Biochemist: Which surface does this minibinder cover on its target, a DsrE family protein from Pseudomonadota?

The target sequence: MANIFMKSSWGSDDPTRAAMVFGHGNALARAGHSIRIFLVGEAAPLAIEAVRASLFPVGWPSLAEQWRECVALGVDILVCDACRQARGVTPESIKDSGARIGTPADFVAGVEWSDKIVAE

The starting binder, 67 residues long: NEEDYYGYYDEEYYERNEKRYLRRILARILRRLIAQYRYAKAQGDKDLMREKKREIKIVIAMLKALA

The predicted pose of the binder on its target:
């Protein structure tokens, strides 16, 4: 129905906010929209399974569970290349998570592709 | 030796660097959980105390697995 580009910068600094982009992305994907999620800053380590398993959102489903649903629904998850390098997130962890590495060019392409933008 | 340099940086460096950052992230999570536990204790919120104690044990186990 619509192309929706989503951005989030929340991670271990706020577990509940970290989970919101995936929960909202899942809801939008189930409604029939095409979803890209671009993770920046503190959100980049969410590509590490142990980090996803260690975050306990208040009043939201497990972040690890919501991430798996995003992947299953075909939500396109990108992890900022500069942000992941600065935080020690390996390409292997990103590949294993079902996400892919995103560059500034990918951010621009996502904005241009989108009909709507949601920033968490 | 260029081959040793590339092989070392591509694999061993990345693994050590990721573990280092992962420990720092888990330590931050643990400090936050401990603060939340202390807050729950100060409020007399036994349900929240129990929840945070469980979560603290999980993160401690992960930190031990990285050691």
């Amino acid at each position: 129905m619509a192309n929706i580009f989503m951005k989030s910068s929340w991670g271990s600094d706020d577990p509940t906010r970290a989970a919101m982009v995936f929960g909202h992305g899942n809801a939008l994907a189930r409604a029939g929209h095409s979803i890209r999620i671009f993770l920046v800053g503190e959100a980049a380590p969410l590509a590490i399974e142990a980090v996803r398993a260690s975050l306990f959102p208040v009043g939201w489903p497990s972040l690890a569970e919501q991430w798996r649903e995003c992947v299953a629904l075909g939500v396109d998850i990108l992890v900022c290349d500069a942000c992941r390098q600065a935080r020690g997130v390996t390409p292997e962890s990103i590949k294993d998570s079902g996400a892919r590495i995103g560059t500034p060019a990918d951010f621009v392409a996502g904005v241009e592709w989108s009909d709507k933008i949601v920033a968490e | 030796n260029e081959e040793d340099y590339y092989g070392y940086y591509d694999e061993e460096y990345y693994e050590r660097n990721e573990k280092r950052y992962l420990r720092r992230i888990l330590a931050r999570i643990l400090r936050r959980l401990i603060a939340q536990y202390r807050y729950a204790k100060a409020q007399g919120d036994k349900d929240l105390m129990r929840e945070k104690k469980r979560e603290i044990k999980i993160v401690i186990a992960m930190l031990k697995a990285l050691a």

Structural biologist: Two binder helices cover a patch of target helices and loops, with hydrophobic residues such as I48, V51 and F56 alongside polar S12, S54, T90 and S93. All the structures and changes in binding here come from computation, not measurement.

Biochemist: The first design makes the binder replacements R28M, R32M and E55D. R28 hydrogen-bonds to target S12 and forms a salt bridge with target E42, R32 bonds to target D13's backbone, and E55 rests against target F56. Is it worth synthesizing for tighter binding?

Structural biologist: No, it is predicted to bind worse than the parent sequence, meaning the best design so far. It cannot be placed reliably on the target. Methionine cannot reproduce the arginines' polar bonds, which may contribute.

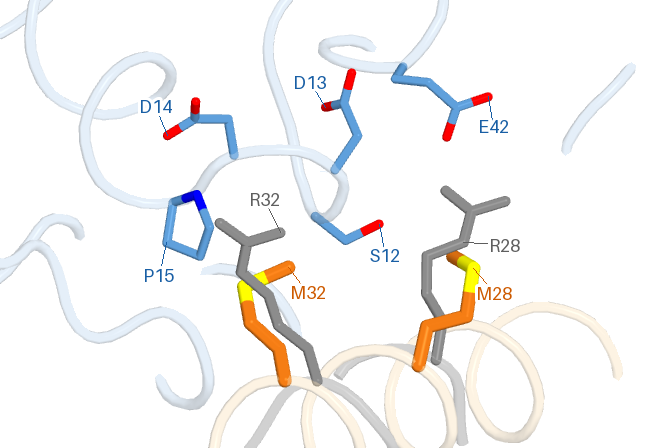
Binder R28M and R32M near target S12, D13 and E42, with old side chains gray, new ones orange and target residues blue. Each close-up shows one of several predicted models, with close polar atoms joined by dashes; the text counts only contacts that most of the models share.

Biochemist: Binder Y14 grazes target T90, and N17 grazes target G88. E18 lies against target I48, G88 and T90, hydrogen-bonding to T90 and S93. With Y14M, N17Y and E18S, does the binder hold on differently?

Structural biologist: Yes, its predicted hold weakens, and its position is uncertain. Serine may be too short for glutamate's bonds, though the replacements aren't separated.

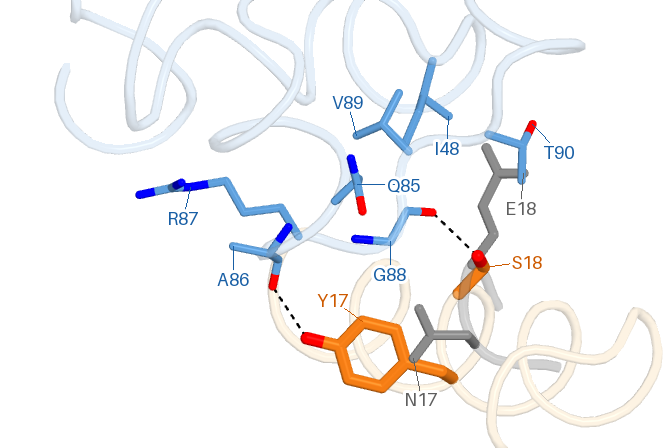
Binder E18S and N17Y near target I48, G88 and T90.

Biochemist: Assume N17Y comes with L22Y, whose leucine touches target I48 and A50. Is binding predicted to drop?

Structural biologist: Yes, sharply, and no dependable complex emerges. Either aromatic ring might crowd the interface.

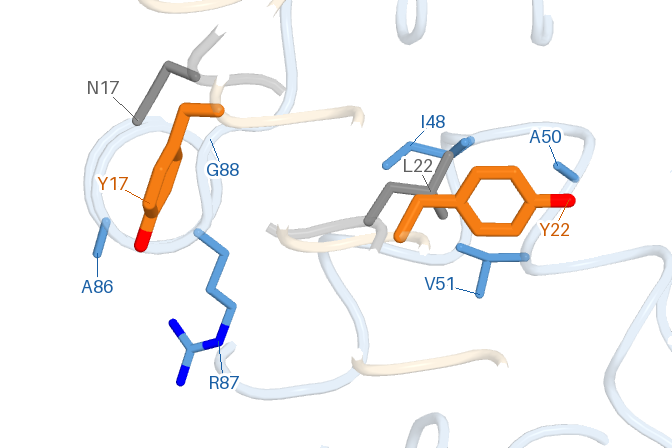
Binder L22Y and N17Y near target I48, A50 and G88.

Biochemist: Is a design with Y14S, N17I and E55R worth making? The original residues meet target T90, G88 and F56, respectively.

Structural biologist: Probably not; predicted binding looks unchanged. Binder S14 and I17 still only brush the target, while R55 leans on target F56. That contact survives a charge reversal, so it probably uses the side chain's hydrocarbon stretch.

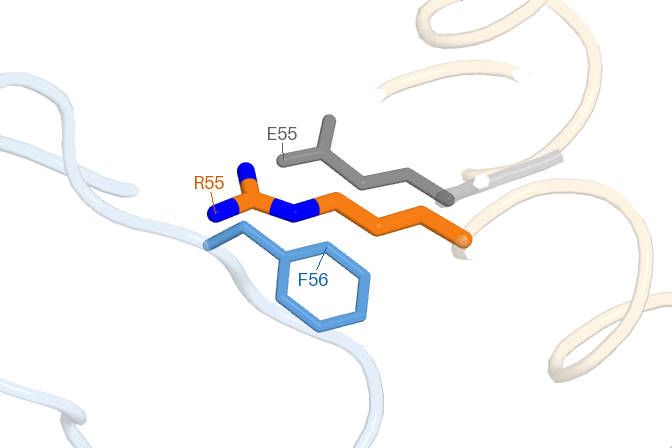
Binder E55R beside target F56.

Biochemist: Binder Y21 lies along target A86, R87 and G88, hydrogen-bonding to A86's backbone. If we swap in Y21M, plus E55V beside target F56, does the hold change?

Structural biologist: Yes, it is predicted to be far weaker. Losing tyrosine's ring and hydroxyl could matter, but without a reliable placement, the contacts can't establish why.

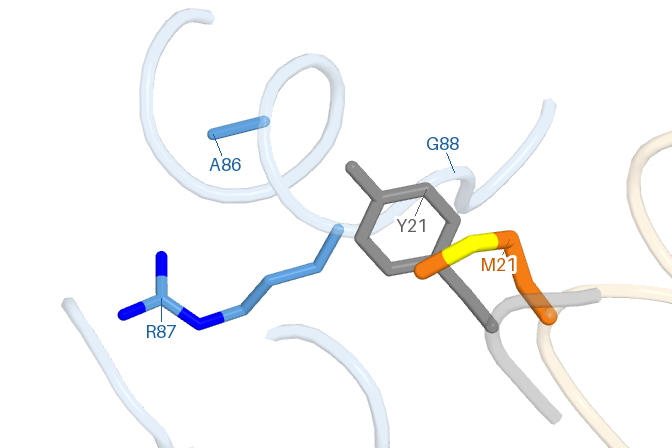
Binder Y21M near target A86, R87 and G88.

Biochemist: Suppose E18F alone replaces the glutamate bonded to target T90 and S93. Is binding predicted to fall?

Structural biologist: Yes, steeply, with no convincing bound arrangement. Phenylalanine adds bulk and cannot make those hydrogen bonds, a likely mismatch for the target's hydroxyls.

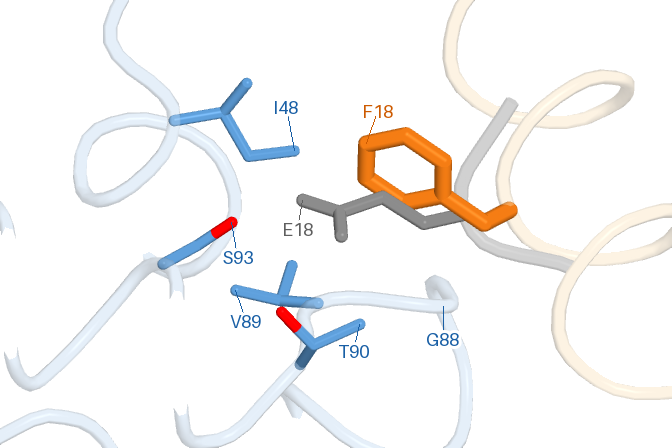
Binder E18F near target I48, T90 and S93.

Biochemist: Binder I29 sits against target S12, S54 and L55. Is I29V worth synthesizing?

Structural biologist: Yes, likely so: predicted binding is far better. Valine keeps only the contact with target S54. Being one carbon smaller, it may let the helix settle more comfortably, though the contacts alone don't explain the gain. I29V enters the parent sequence.

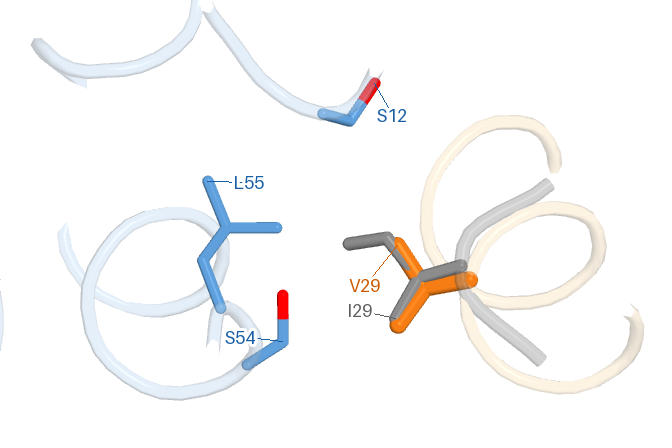
Binder I29V near target S12, S54 and L55.

Biochemist: Binder E18 now bonds to target T90's backbone as well as to T90 and S93. Does E18I alter the grip?

Structural biologist: Yes, the modelled grip is much weaker, and the binder has no trustworthy placement. Isoleucine might suit nearby target I48, but its side chain offers the polar groups no partner.

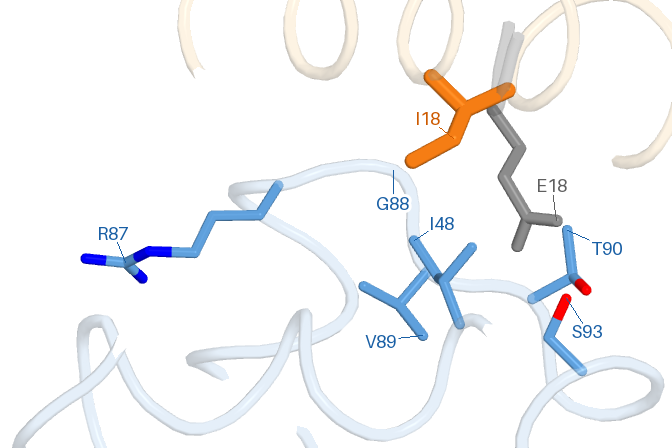
Binder E18I near target I48, T90 and S93.

Biochemist: Binder R32 now hydrogen-bonds to target S12's backbone, and L33 touches target F56. With R32P and L33Q, is binding expected to drop?

Structural biologist: Yes, greatly. P32 makes no lasting contact, Q33 only skims target S54 and F56, and binder M62 loses target S54. Proline may distort the helix, while glutamine is probably a poorer partner for an aromatic ring.

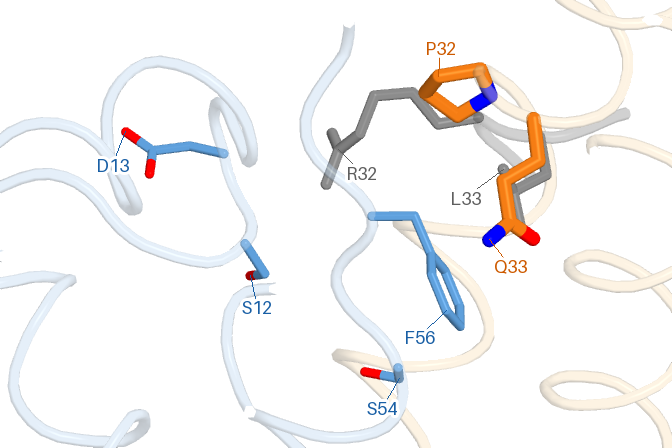
Binder R32P and L33Q near target S12, S54 and F56.

Biochemist: E18D shortens the side chain bonded to target T90 and S93 while keeping its charge. Is it worth making?

Structural biologist: No, it is predicted to bind far worse. Aspartate meets target G88, with a hydrogen bond between their backbones, but loses target I48, T90 and S93. Binder Y21 gains a bond to target E42, apparently without compensating. Charge seems insufficient without glutamate's reach.

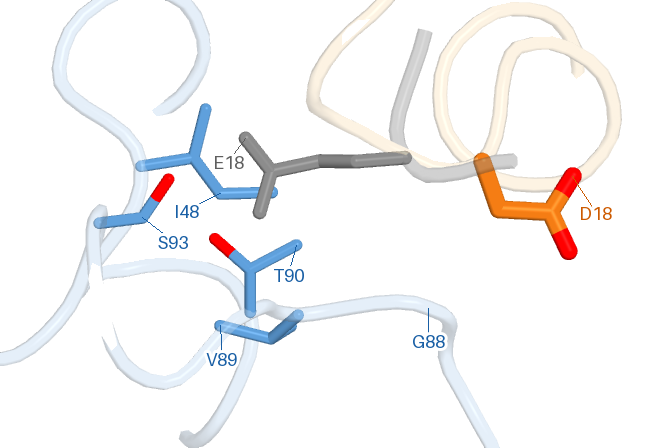
Binder E18D near target G88, T90 and S93.

Biochemist: Take E18M at that same site, with L26S, whose leucine lightly touches target A50 and S54. Does the binder hold on differently?

Structural biologist: Yes, far less well in the prediction. M18 merely brushes target I48 and G88, S26 has no consistent contact, and binder I25 loses target P45. Methionine has length but no carboxylate, which may explain part of the loss.

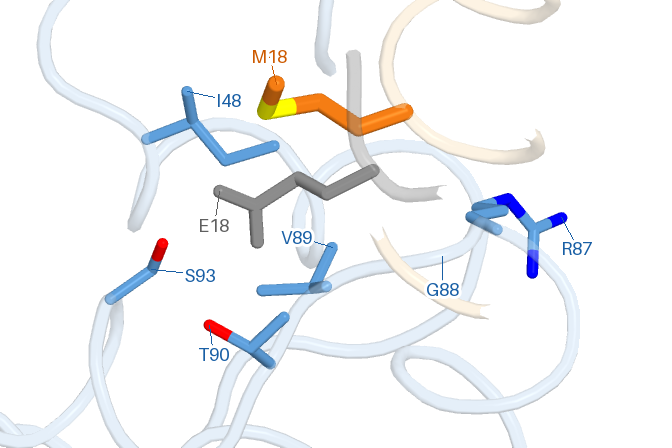
Binder E18M near target I48, G88 and T90.

Biochemist: Assume E11R, E18D and I25Y together. Binder E11 sits near the like-charged target E92, E18 bonds to target T90 and S93, and I25 contacts target P45 and V51. Does predicted binding drop?

Structural biologist: Yes, by a lot, and the binder shifts. Y25 keeps isoleucine's partners, adds target G11 and S12, and bonds to the backbones of target S12 and E42. R11 makes no stable contact, and D18 again settles on target G88. The added contacts and removed repulsion may not offset shortening E18, which is costly by itself.

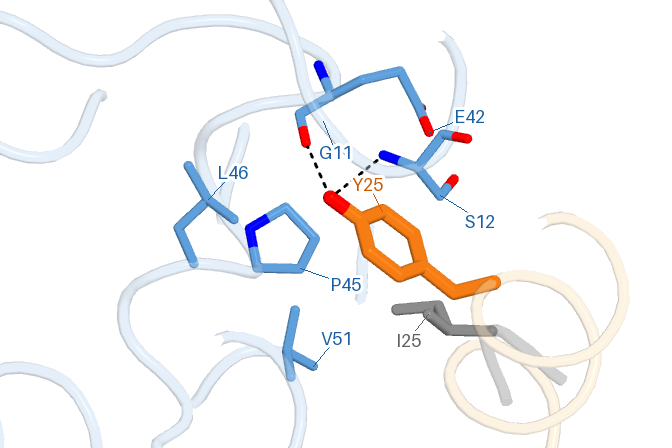
Binder I25Y near target S12, E42, P45 and V51.

Biochemist: Binder E55 rests on target F56, and M62 on target A53 and S54. Is E55Q with M62L worth synthesizing?

Structural biologist: Yes, likely; computed binding improves. Both keep their partners, although binder L33 loses target F56. Leucine is less flexible than methionine and may fit those small residues at less cost, while glutamine removes a charge beside the ring. Either could be responsible, and both join the parent sequence.

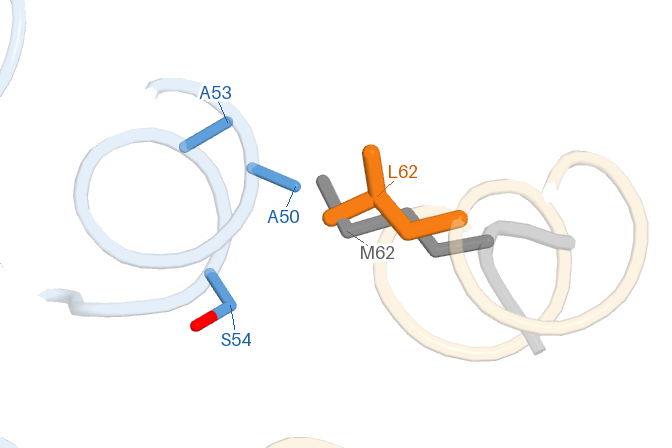
Binder M62L near target A50, A53 and S54.

Biochemist: If we swap in E18L, at target T90 and S93, and L62G, at target A53 and S54, does the hold change?

Structural biologist: Yes, it is expected to loosen greatly. L18 retains only target G88, G62 just grazes target A50, and binder V29 loses target S54. Missing hydrogen bonds, lost packing and glycine's tendency to destabilize helices could all contribute.

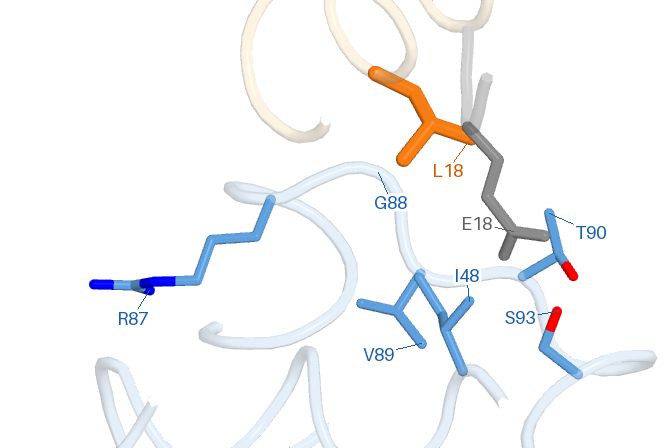
Binder E18L near target G88, T90 and S93.

Biochemist: Consider Y21E, L22A and R23M. Y21 bonds to target A86's backbone and touches R87 and G88, L22 meets target I48 and A50, and R23 has no regular partner. Is binding predicted to drop?

Structural biologist: No, it's predicted to rise. E21 only skims target R87, A22 keeps target I48, and M23 stays unengaged. Binder L26 now nestles against target A50, V51 and S54, perhaps because smaller neighbours let it approach. No single replacement can be credited, and all three pass into the parent sequence.

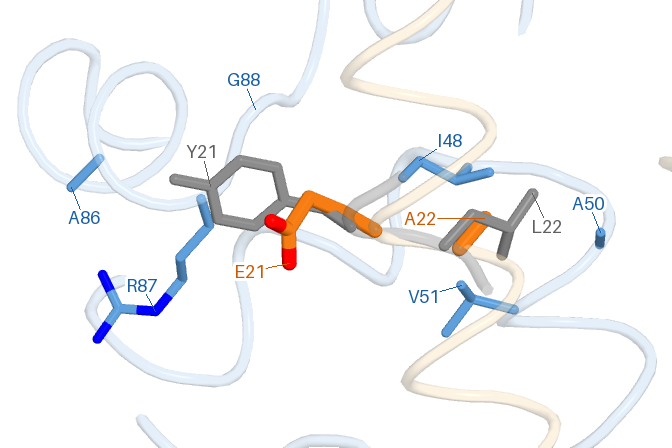
Binder L22A and Y21E near target I48, A50 and R87.

Biochemist: Binder E18 still bonds to target T90 and S93, and Q55 touches target F56. Is E18H with Q55D worth making?

Structural biologist: No, predicted binding is far worse. H18 touches target I48 and T90 and bonds to target G88's backbone, while D55 keeps target F56. The lost bonds to T90 and S93 are the likeliest cause, though Q55D may contribute.

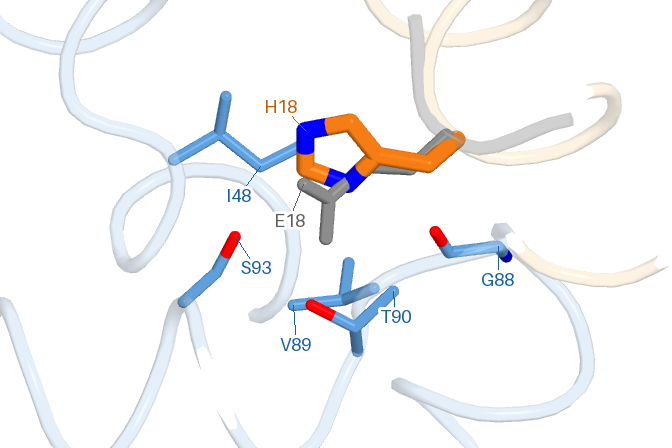
Binder E18H near target I48, G88, T90 and S93.

Biochemist: Which design is best overall?

Structural biologist: The one carrying Y21E, L22A, R23M, I29V, E55Q and M62L. It is predicted to bind far better than the start, with a confidently modelled interface.

Its sequence: NEEDYYGYYDEEYYERNEKREAMRILARVLRRLIAQYRYAKAQGDKDLMREKKRQIKIVIALLKALA

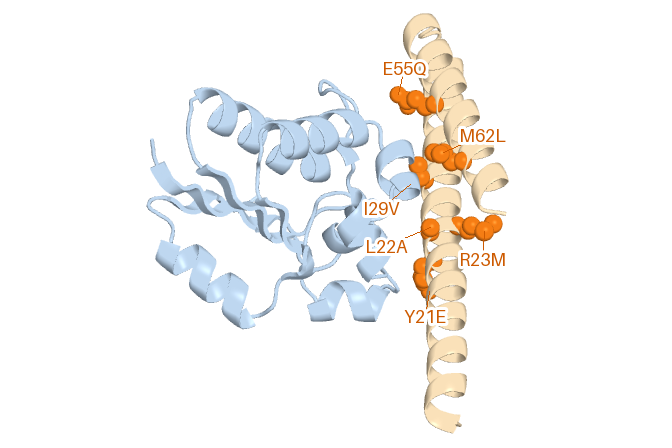
The final complex, with the target pale blue, the binder pale orange and side chains that differ from the start as orange spheres.

Biochemist: So what does this target want from a binder?

Structural biologist: The predictions favor glutamate at binder position 18, with the reach and chemistry to hydrogen-bond to target T90 and S93. Every design replacing it fares worse, even with aspartate.

Along the first helix, they favor modest hydrophobic side chains: A22 on target I48, I25 on target P45 and V51, L26 on target A50, V51 and S54, and especially valine over isoleucine at 29. Binder R32 adds a bond to target S12's backbone.

On the second helix, Q55 and I58 meet target F56, with position 55 apparently tolerant of charge, while aliphatic V59, L62 and L66 cover target A50, A53 and S54.

The predictions argue against aromatic bulk at binder positions 22 and 25, proline or glycine in the contacting helices, and removing both R28 and R32, although those warnings all come from combined replacements. Overall, they favor a comfortable fit that preserves E18's hydrogen bonds over simply adding contacts.